# Side-chain recognition between a minibinder and a heme NO-binding domain

The target was a bacterial heme NO-binding domain-containing protein.

Target sequence: MKGVIFLEFLNLVEAKFGLDMADGIIESSTLASNAAYTAVGTYPFSEMVSLISALSERTGVSIPDLLQVYGEHLLGRFAIKYPVHFEGVTSTFQLLEKLDNTIHVEVMKLYPEAELPRFYPNRLAEHVLEMTYRSDKPLSTLAYGLIAGCVGHFNEHIDIAMDDRSDEAQTHVIFTLTRMAA

Starting binder sequence: SKYNLLAILFYVLMVAMSGNPMSFEDMAEMLRLADQFQEKPSEEAYQKMLDVLERYAKDRAEAQ

The predicted pose of the binder on its target:
């Protein structure tokens, strides 16, 4: 897992729960990195498990709920850092469909046999979008948080249903987004 | 626009969370290019980000 994921998580903890909480979860976790993360460094997934478990114990908030909050935070960070690239995009469906119609499609066409992480849309109807998430890490609630963050960003009324088909080897989640009539 | 930085960044995020993240060098280059592109959009900077993603996809195909 790249260090930017850990840095953004610790930034969220400080923003939501304060600096003492961020220091506390680091001190109560046994981290080989000693939380000296760099954005481009690679660190064990087990350090994320340790940090989020410590946060869950100290706050009483469930790990799935913390991962959802973190996913929403990550989308908020993108919107703040890259506001111009959101201006041509007015809906969750339009944003998520851009992920299929762009670089993922063009790059993946060159190497169709590469086993790559997948997060892509499939339009089922005018008011229904399917999002498939596949990964080797159990981060389905983080993916949910990213999608829920989009819905919140555009102030929309979209129902998000989650069909978790994950096993021990692979995370596989199908999200069904249904636009509610006004 | 002919540029889709959001798709690039979402893909980089998914790779960063995966069991097969980018190399140190590729991740550093991608982050620099994304910051440069936001400050001053250009086709050259955009193509360089695509080249990093293509290199990553090629390396994954060869490892399989």
């Amino acid at each position: 897992m790249k260090g930017v994921i850990f840095l953004e998580f610790l930034n969220l903890v400080e923003a939501k729960f304060g600096l003492d909480m961020a220091d506390g979860i680091i001190e109560s976790s046994t981290l080989a990195s000693n939380a000296a993360y760099t954005a481009v460094g690679t660190y064990p997934f087990s350090e994320m498990v340790s940090l989020i478990s410590a946060l869950s114990e100290r706050t009483g908030v469930s790990i799935p709920d913390l991962l959802q909050v973190y996913g929403e935070h990550l989308l908020g960070r993108f919107a703040i850092k890259y506001p111009v690239h959101f201006e041509g995009v007015t809906s969750t469906f339009q944003l998520l469909e851009k992920l299929d119609n762009t670089i993922h499609v063009e790059v993946m066409k060159l190497y169709p046999e590469a086993e790559l992480p997948r997060f892509y849309p499939n339009r089922l109807a005018e008011h229904v979008l399917e999002m498939t998430y596949r990964s080797d890490k159990p981060l389905s609630t983080l993916a949910y948080g990213l999608i829920a963050g989009c819905v919140g960003h555009f102030n929309e009324h979209i129902d998000i249903a989650m069909d978790d088909r994950s096993d021990e080897a692979q995370t596989h989640v199908i999200f069904t987004l249904t636009r509610m009539a006004a | 626009s002919k540029y889709n930085l959001l798709a690039i960044l979402f893909y980089v995020l998914m790779v960063a969370m995966s069991g097969n993240p980018m190399s140190f060098e590729d991740m550093a280059e991608m982050l620099r290019l994304a910051d440069q592109f936001q400050e001053k959009p250009s086709e050259e900077a955009y193509q360089k980000m695509l080249d990093v993603l293509e290199r990553y996809a090629k390396d994954r195909a060869e490892a399989q």

Nothing was measured in the laboratory; all structures and effects on binding were predicted by a model.

## The target's His85 region and Val40 loop

When L6H was made in the starting design, the binder was predicted to bind the target far worse. Leu6, in the binder's first helix, had rested against the target's His85, Phe86 and Leu95. With histidine there, the complex could not be modelled reliably. A polar imidazole was probably a poor match for this largely hydrophobic patch.

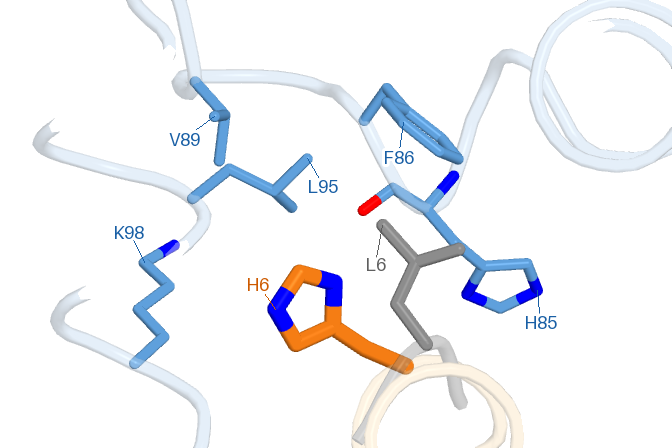
The L6H substitution, with the old side chain in gray, the new one in orange, and target residues His85, Phe86, Val89, Leu95 and Lys98 in blue. Each close-up shows one of several predicted models, with close polar atoms joined by dashes; the text follows the consensus of the predictions, so the two can differ.

In predicted binding, the F37S variant was severely impaired. Phe37, in the binder's second helix, had only grazed the target's His85, yet serine left the binder without a dependable placement. So light a contact did not explain the loss; the ring may have supported the binder's own fold.

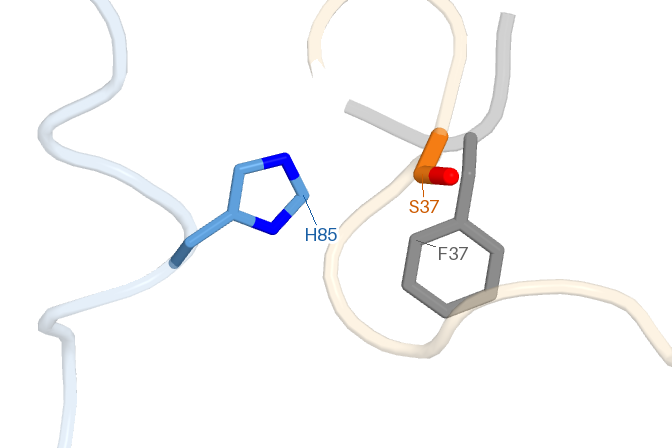
The F37S substitution beside target His85.

Compared with the parent, still the starting design, F24D gave far stronger predicted binding. Phe24, in the binder's second helix, had touched only the target's Val40. Aspartate kept that contact, lay against target Gly41, formed a salt bridge with target Lys2 and hydrogen-bonded to target Thr42. The carboxylate apparently found polar partners that a phenyl ring could not use. This design became the parent.

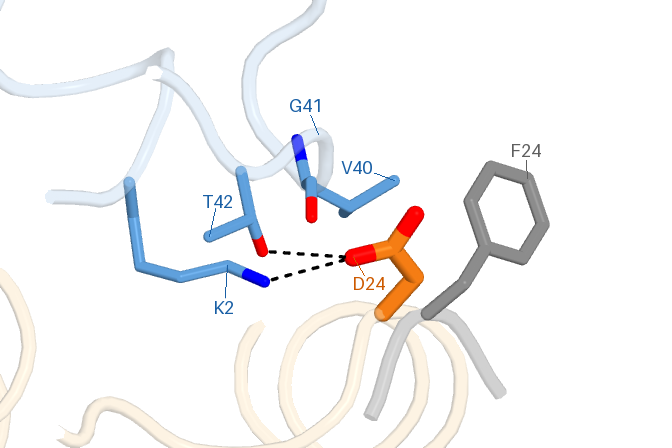
The F24D substitution with target Lys2, Val40, Gly41 and Thr42.

## Along the binder's third helix

As a result of L53F, much predicted affinity was lost. The binder's Leu53 had contacted target Val107, and phenylalanine reached target Ile103 as well. Elsewhere, however, binder Leu50 parted from target Glu106, and binder Gln64 from target Ala114 and Glu115. The larger ring may have gained its local contact by displacing the helix.

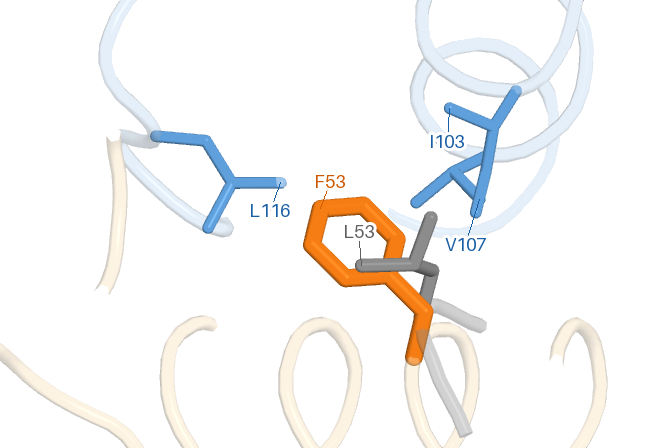
The L53F substitution with target Ile103, Val107 and Leu116.

With E54V in place, the target was predicted to be engaged far worse than by the parent. The binder's Glu54 had only brushed target Val107, Leu110 and Tyr111, whereas valine settled against the last two. Distant contacts were both gained and lost, leaving no clear cause. Valine's weaker preference for helices, or the removal of a charge, may have outweighed the closer packing.

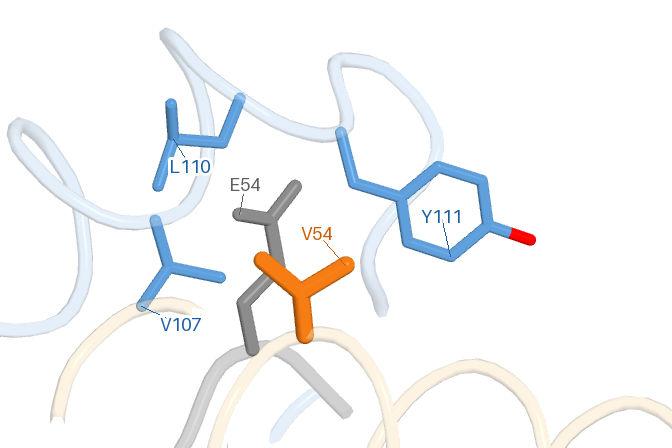
The E54V substitution with target Val107, Leu110 and Tyr111.

## The target's amino terminus

For binding to the target, A16Q was predicted to be detrimental. Ala16, in the binder's first helix, had fitted against target Lys2 and Ile5 and shared a backbone hydrogen bond with that lysine. Glutamine kept the bond and the Ile5 contact but no longer packed against the lysine, which also lost its hydrogen bond to the backbone of binder Met22. The site seemed too tight for a long side chain.

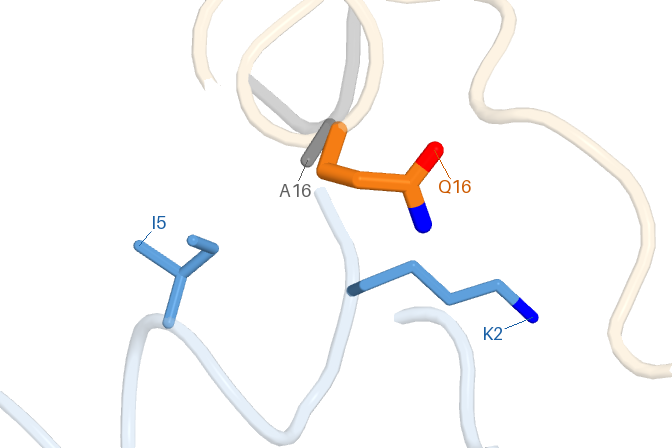
The A16Q substitution with target Lys2 and Ile5.

When M27I was made, the binder was expected to bind far worse. Met27, in its second helix, had spanned target Lys2 and Val40, but isoleucine reached only the lysine. Binder Ala28 also lost touch with target Val40, and binder Asp24 with target Gly41. The shorter, β-branched side chain probably could not bridge the two parts of this site.

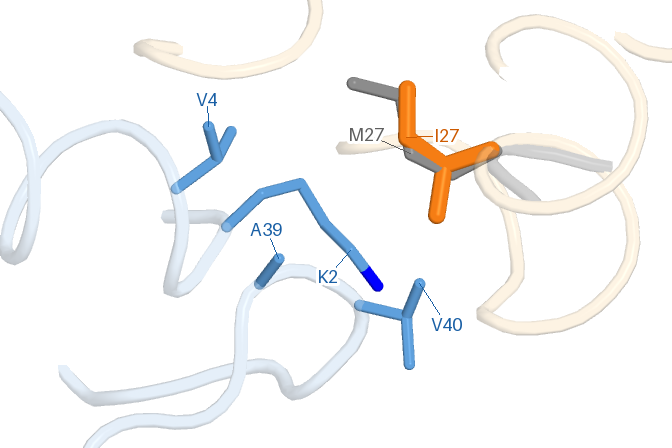
The M27I substitution with target Lys2, Val4, Ala39 and Val40.

## The polar contacts around target Tyr82

In modelled binding, the Q38S variant was impaired. Gln38, in the binder's second helix, had lain along target Tyr82, Pro83 and Val84 and hydrogen-bonded to the Val84 backbone. Serine kept the tyrosine contact but bonded to the backbone of target Lys81 instead. It was presumably too short to reach the valine, and the new bond did not appear to compensate.

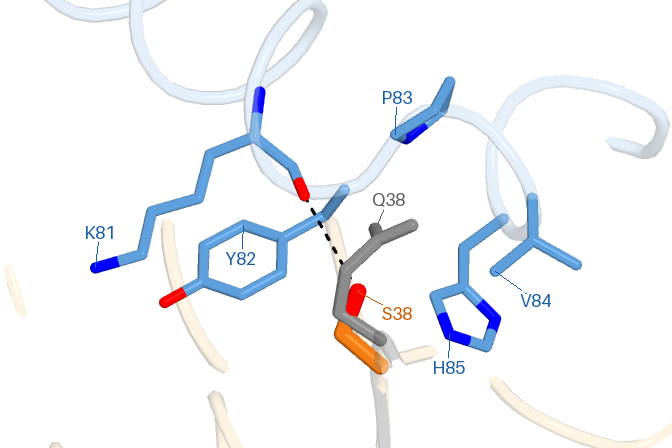
The Q38S substitution with target Lys81, Tyr82, Pro83, Val84 and His85.

Against the parent, D35L gave far weaker predicted binding. Asp35, in the binder's second helix, had hydrogen-bonded to target Tyr82, and in the starting design it had formed a salt bridge with target Lys81. No trustworthy arrangement emerged for the leucine variant. Leucine could supply neither polar interaction, which was a plausible reason for the loss.

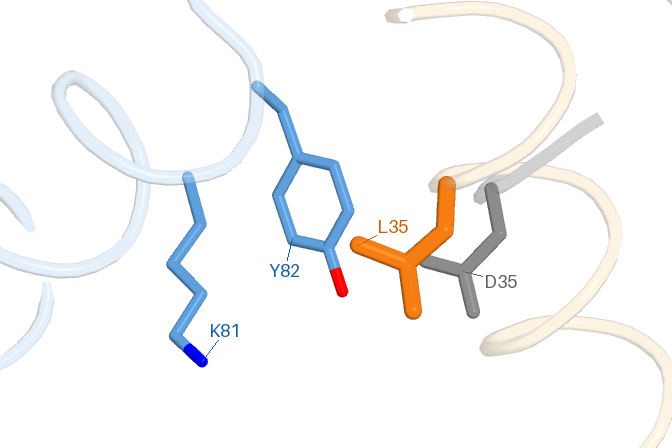
The D35L substitution with target Lys81 and Tyr82.

## The central hydrophobic surface and its margins

As a result of M14L and Q64G together, predicted affinity was neither gained nor lost. Met14, in the binder's first helix, had touched target Phe119 and Tyr133; leucine met target Pro117, Phe119 and Leu146, apparently trading one hydrophobic fit for another. At the binder's tail, glycine gave up the contacts of Gln64 with target Glu113, Ala114 and Glu115. Opposing effects could have cancelled, and neither substitution was kept.

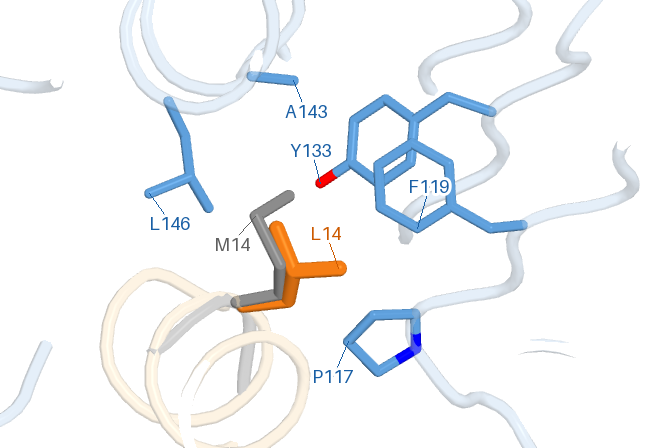
The M14L substitution with target Pro117, Phe119, Tyr133, Ala143 and Leu146.

With L6A and A34M in place, the target was predicted to be engaged better than by the parent. Binder Ala6 lost the leucine's contact with target Val89 but retained target Phe86, Leu95 and a backbone hydrogen bond with His85. In the second helix, binder Met34 preserved the alanine's contacts with target Tyr82 and His85 and extended to Phe78. Binder Leu9 also gained target Phe86. Redistributing bulk may have improved the fit among these aromatic rings, although neither substitution could be credited alone. Both were carried forward.

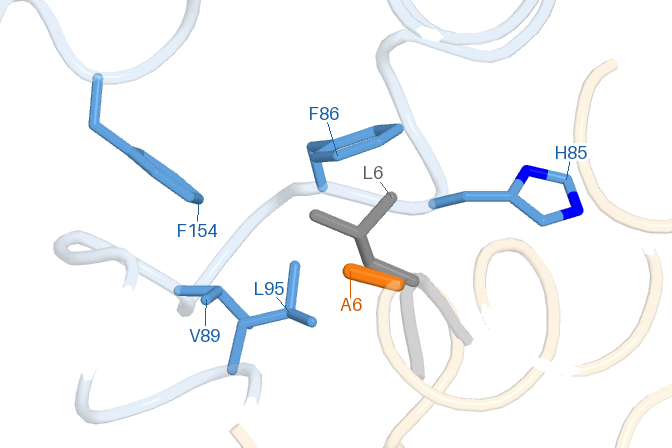
The L6A substitution with target His85, Phe86, Val89, Leu95 and Phe154.

For predicted binding, M34L was neutral. Leucine kept the methionine's contact with target Tyr82 and its backbone hydrogen bond to target His85, but did not reach target Phe78. That contact therefore seemed dispensable, with either hydrophobic side chain adequate here. The parent retained methionine.

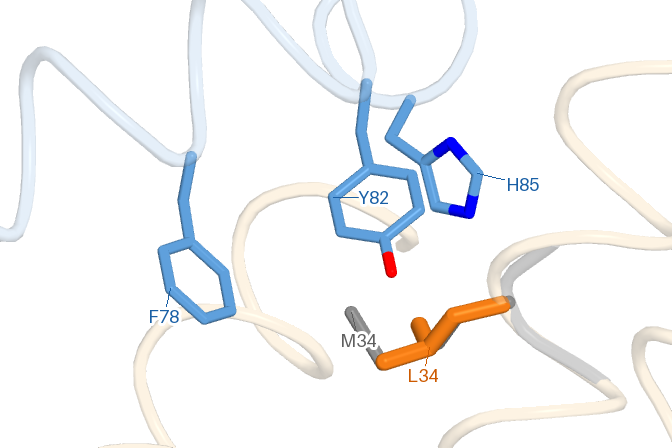
The M34L substitution with target Phe78, Tyr82 and His85.

When F37Y was made, the binder was predicted to bind about equally well. Both rings leaned from the second helix onto target Val84 and His85, and the hydroxyl added no bond to the target. Set beside the serine variant, this suggested that a bulky ring mattered more than its exact identity. Phenylalanine stayed.

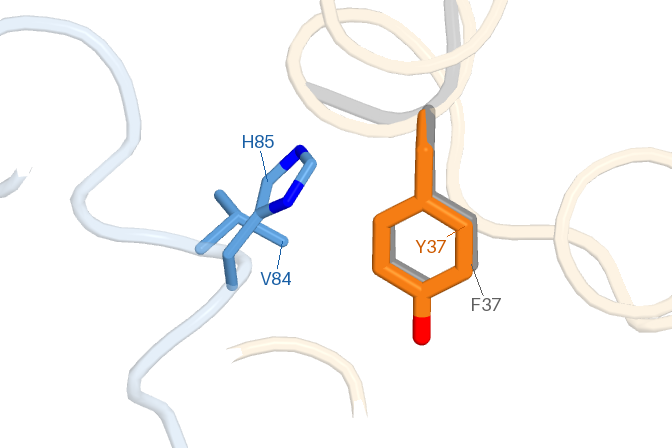
The F37Y substitution with target Val84 and His85.

In computed binding, the Q38N variant was essentially unchanged, and it was not adopted. Asparagine lost the glutamine's contact with target Pro83, but touched target His85 and hydrogen-bonded to the backbones of target Lys81 and Val84. Unlike serine, it still reached the valine, which may explain why this shortening was tolerated.

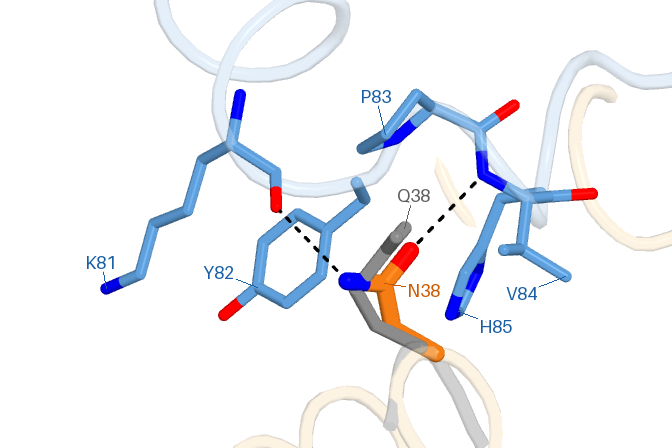
The Q38N substitution with target Lys81, Tyr82, Pro83, Val84 and His85.

Compared with the parent, K58M was equivalent in predicted binding. From the binder's third helix, lysine and methionine each lay against target Tyr111. The contact probably relied on the lysine's hydrocarbon stem, which methionine could mimic, more than on its charge. The parent remained as it was.

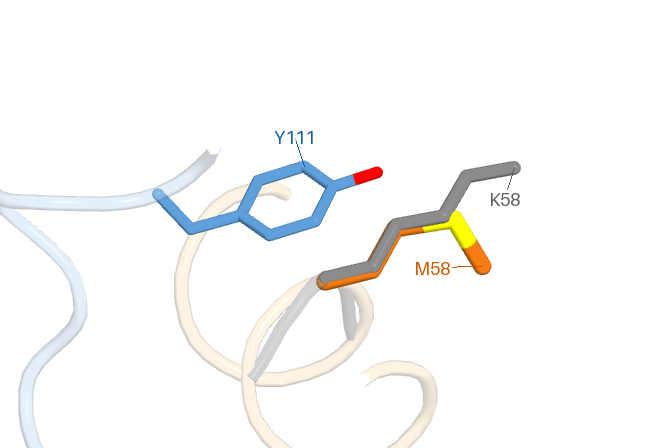
The K58M substitution beside target Tyr111.

As a result of L5A, predicted affinity toward the target was gained. Alanine, near the start of the binder's first helix, touched target His85 just as leucine had. The differences lay nearby: binder Leu9 now met that histidine, and binder Pro41 took over from Phe37 against target Val84. Removing bulk may have let the surrounding residues settle more comfortably. This design became the parent.

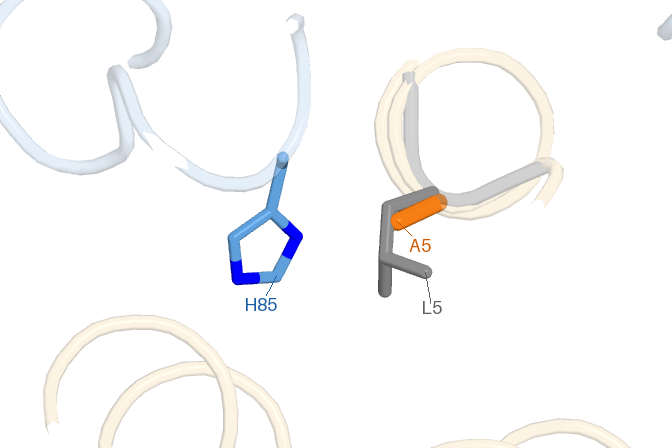
The L5A substitution beside target His85.

With M27F and Q38N in place, the target was predicted to be engaged about as well as by the parent. Binder Phe27 spanned target Lys2 and Val40, as methionine had and isoleucine had not, and also touched target Val4. Binder Asn38 again gave up target Pro83 while bonding to the backbones of Lys81 and Val84. Both seemed to preserve the important contacts, but neither was carried forward.

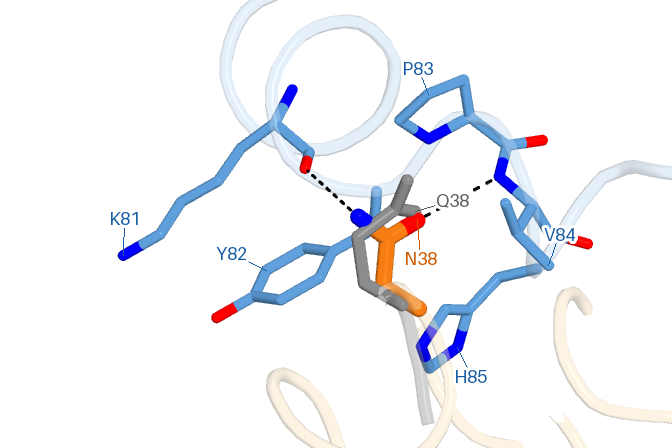
The Q38N substitution of the paired design, with target Lys81, Tyr82, Pro83, Val84 and His85.

For binding to the target, Q38N alone on the same parent was predicted to be neutral. Asparagine once more kept the glutamine's bond to the target's Val84 backbone, added one to Lys81, and exchanged contact with Pro83 for His85. By comparison, M27F had probably made little difference in the preceding design. Glutamine was retained.

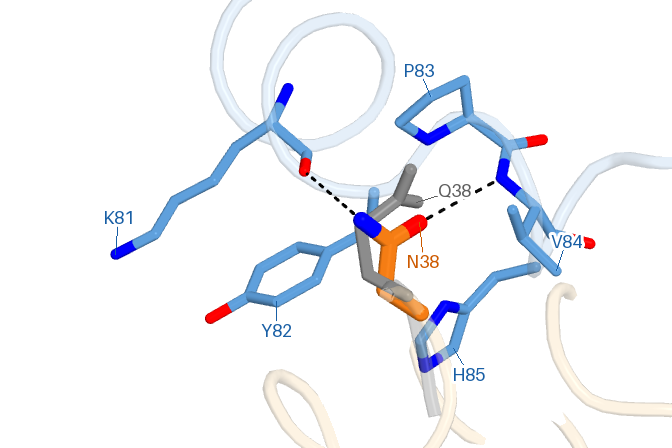
The Q38N substitution beside the target segment from Lys81 to His85.

## The interface as a whole

The best design carried L5A, L6A, F24D and A34M, and was predicted to bind far better than the starting design.

Final binder sequence: SKYNAAAILFYVLMVAMSGNPMSDEDMAEMLRLMDQFQEKPSEEAYQKMLDVLERYAKDRAEAQ

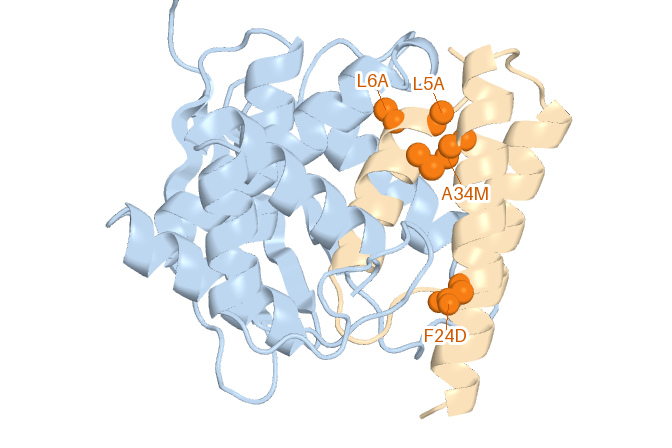
The final complex, with the target in pale blue, the binder in pale orange and the side chains that differ from the start as orange spheres.

The predictions favored a hydrophobic center bordered by well-placed polar groups. The binder's Leu9, Phe10, Leu13, Met14 and Met17 covered a nonpolar target surface that included Phe78, Phe119 and Leu146, although of these binder positions only 14 was varied. The largest gain came from aspartate at binder position 24, facing target Lys2 and Thr42. Near target Tyr82, the predictions favored aspartate at binder position 35 and, at 38, an amide able to reach the target's Val84 backbone.

Elsewhere on the binder, the predicted preferences mostly concerned size and shape: alanine at 5 and 16, alanine at 6 in combination with methionine or leucine at 34, and an aromatic ring at 37. Position 27 appeared to need a side chain that could span target Lys2 and Val40, such as methionine or phenylalanine.

The predictions disfavored histidine at binder position 6, glutamine at 16, leucine at 35, serine at 37 or 38, phenylalanine in place of leucine at 53, and the β-branched residues tried at 27 and 54. Added hydrophobic contact was an unreliable guide, since at both 53 and 54 the new side chain touched the target more extensively while predicted binding fell sharply.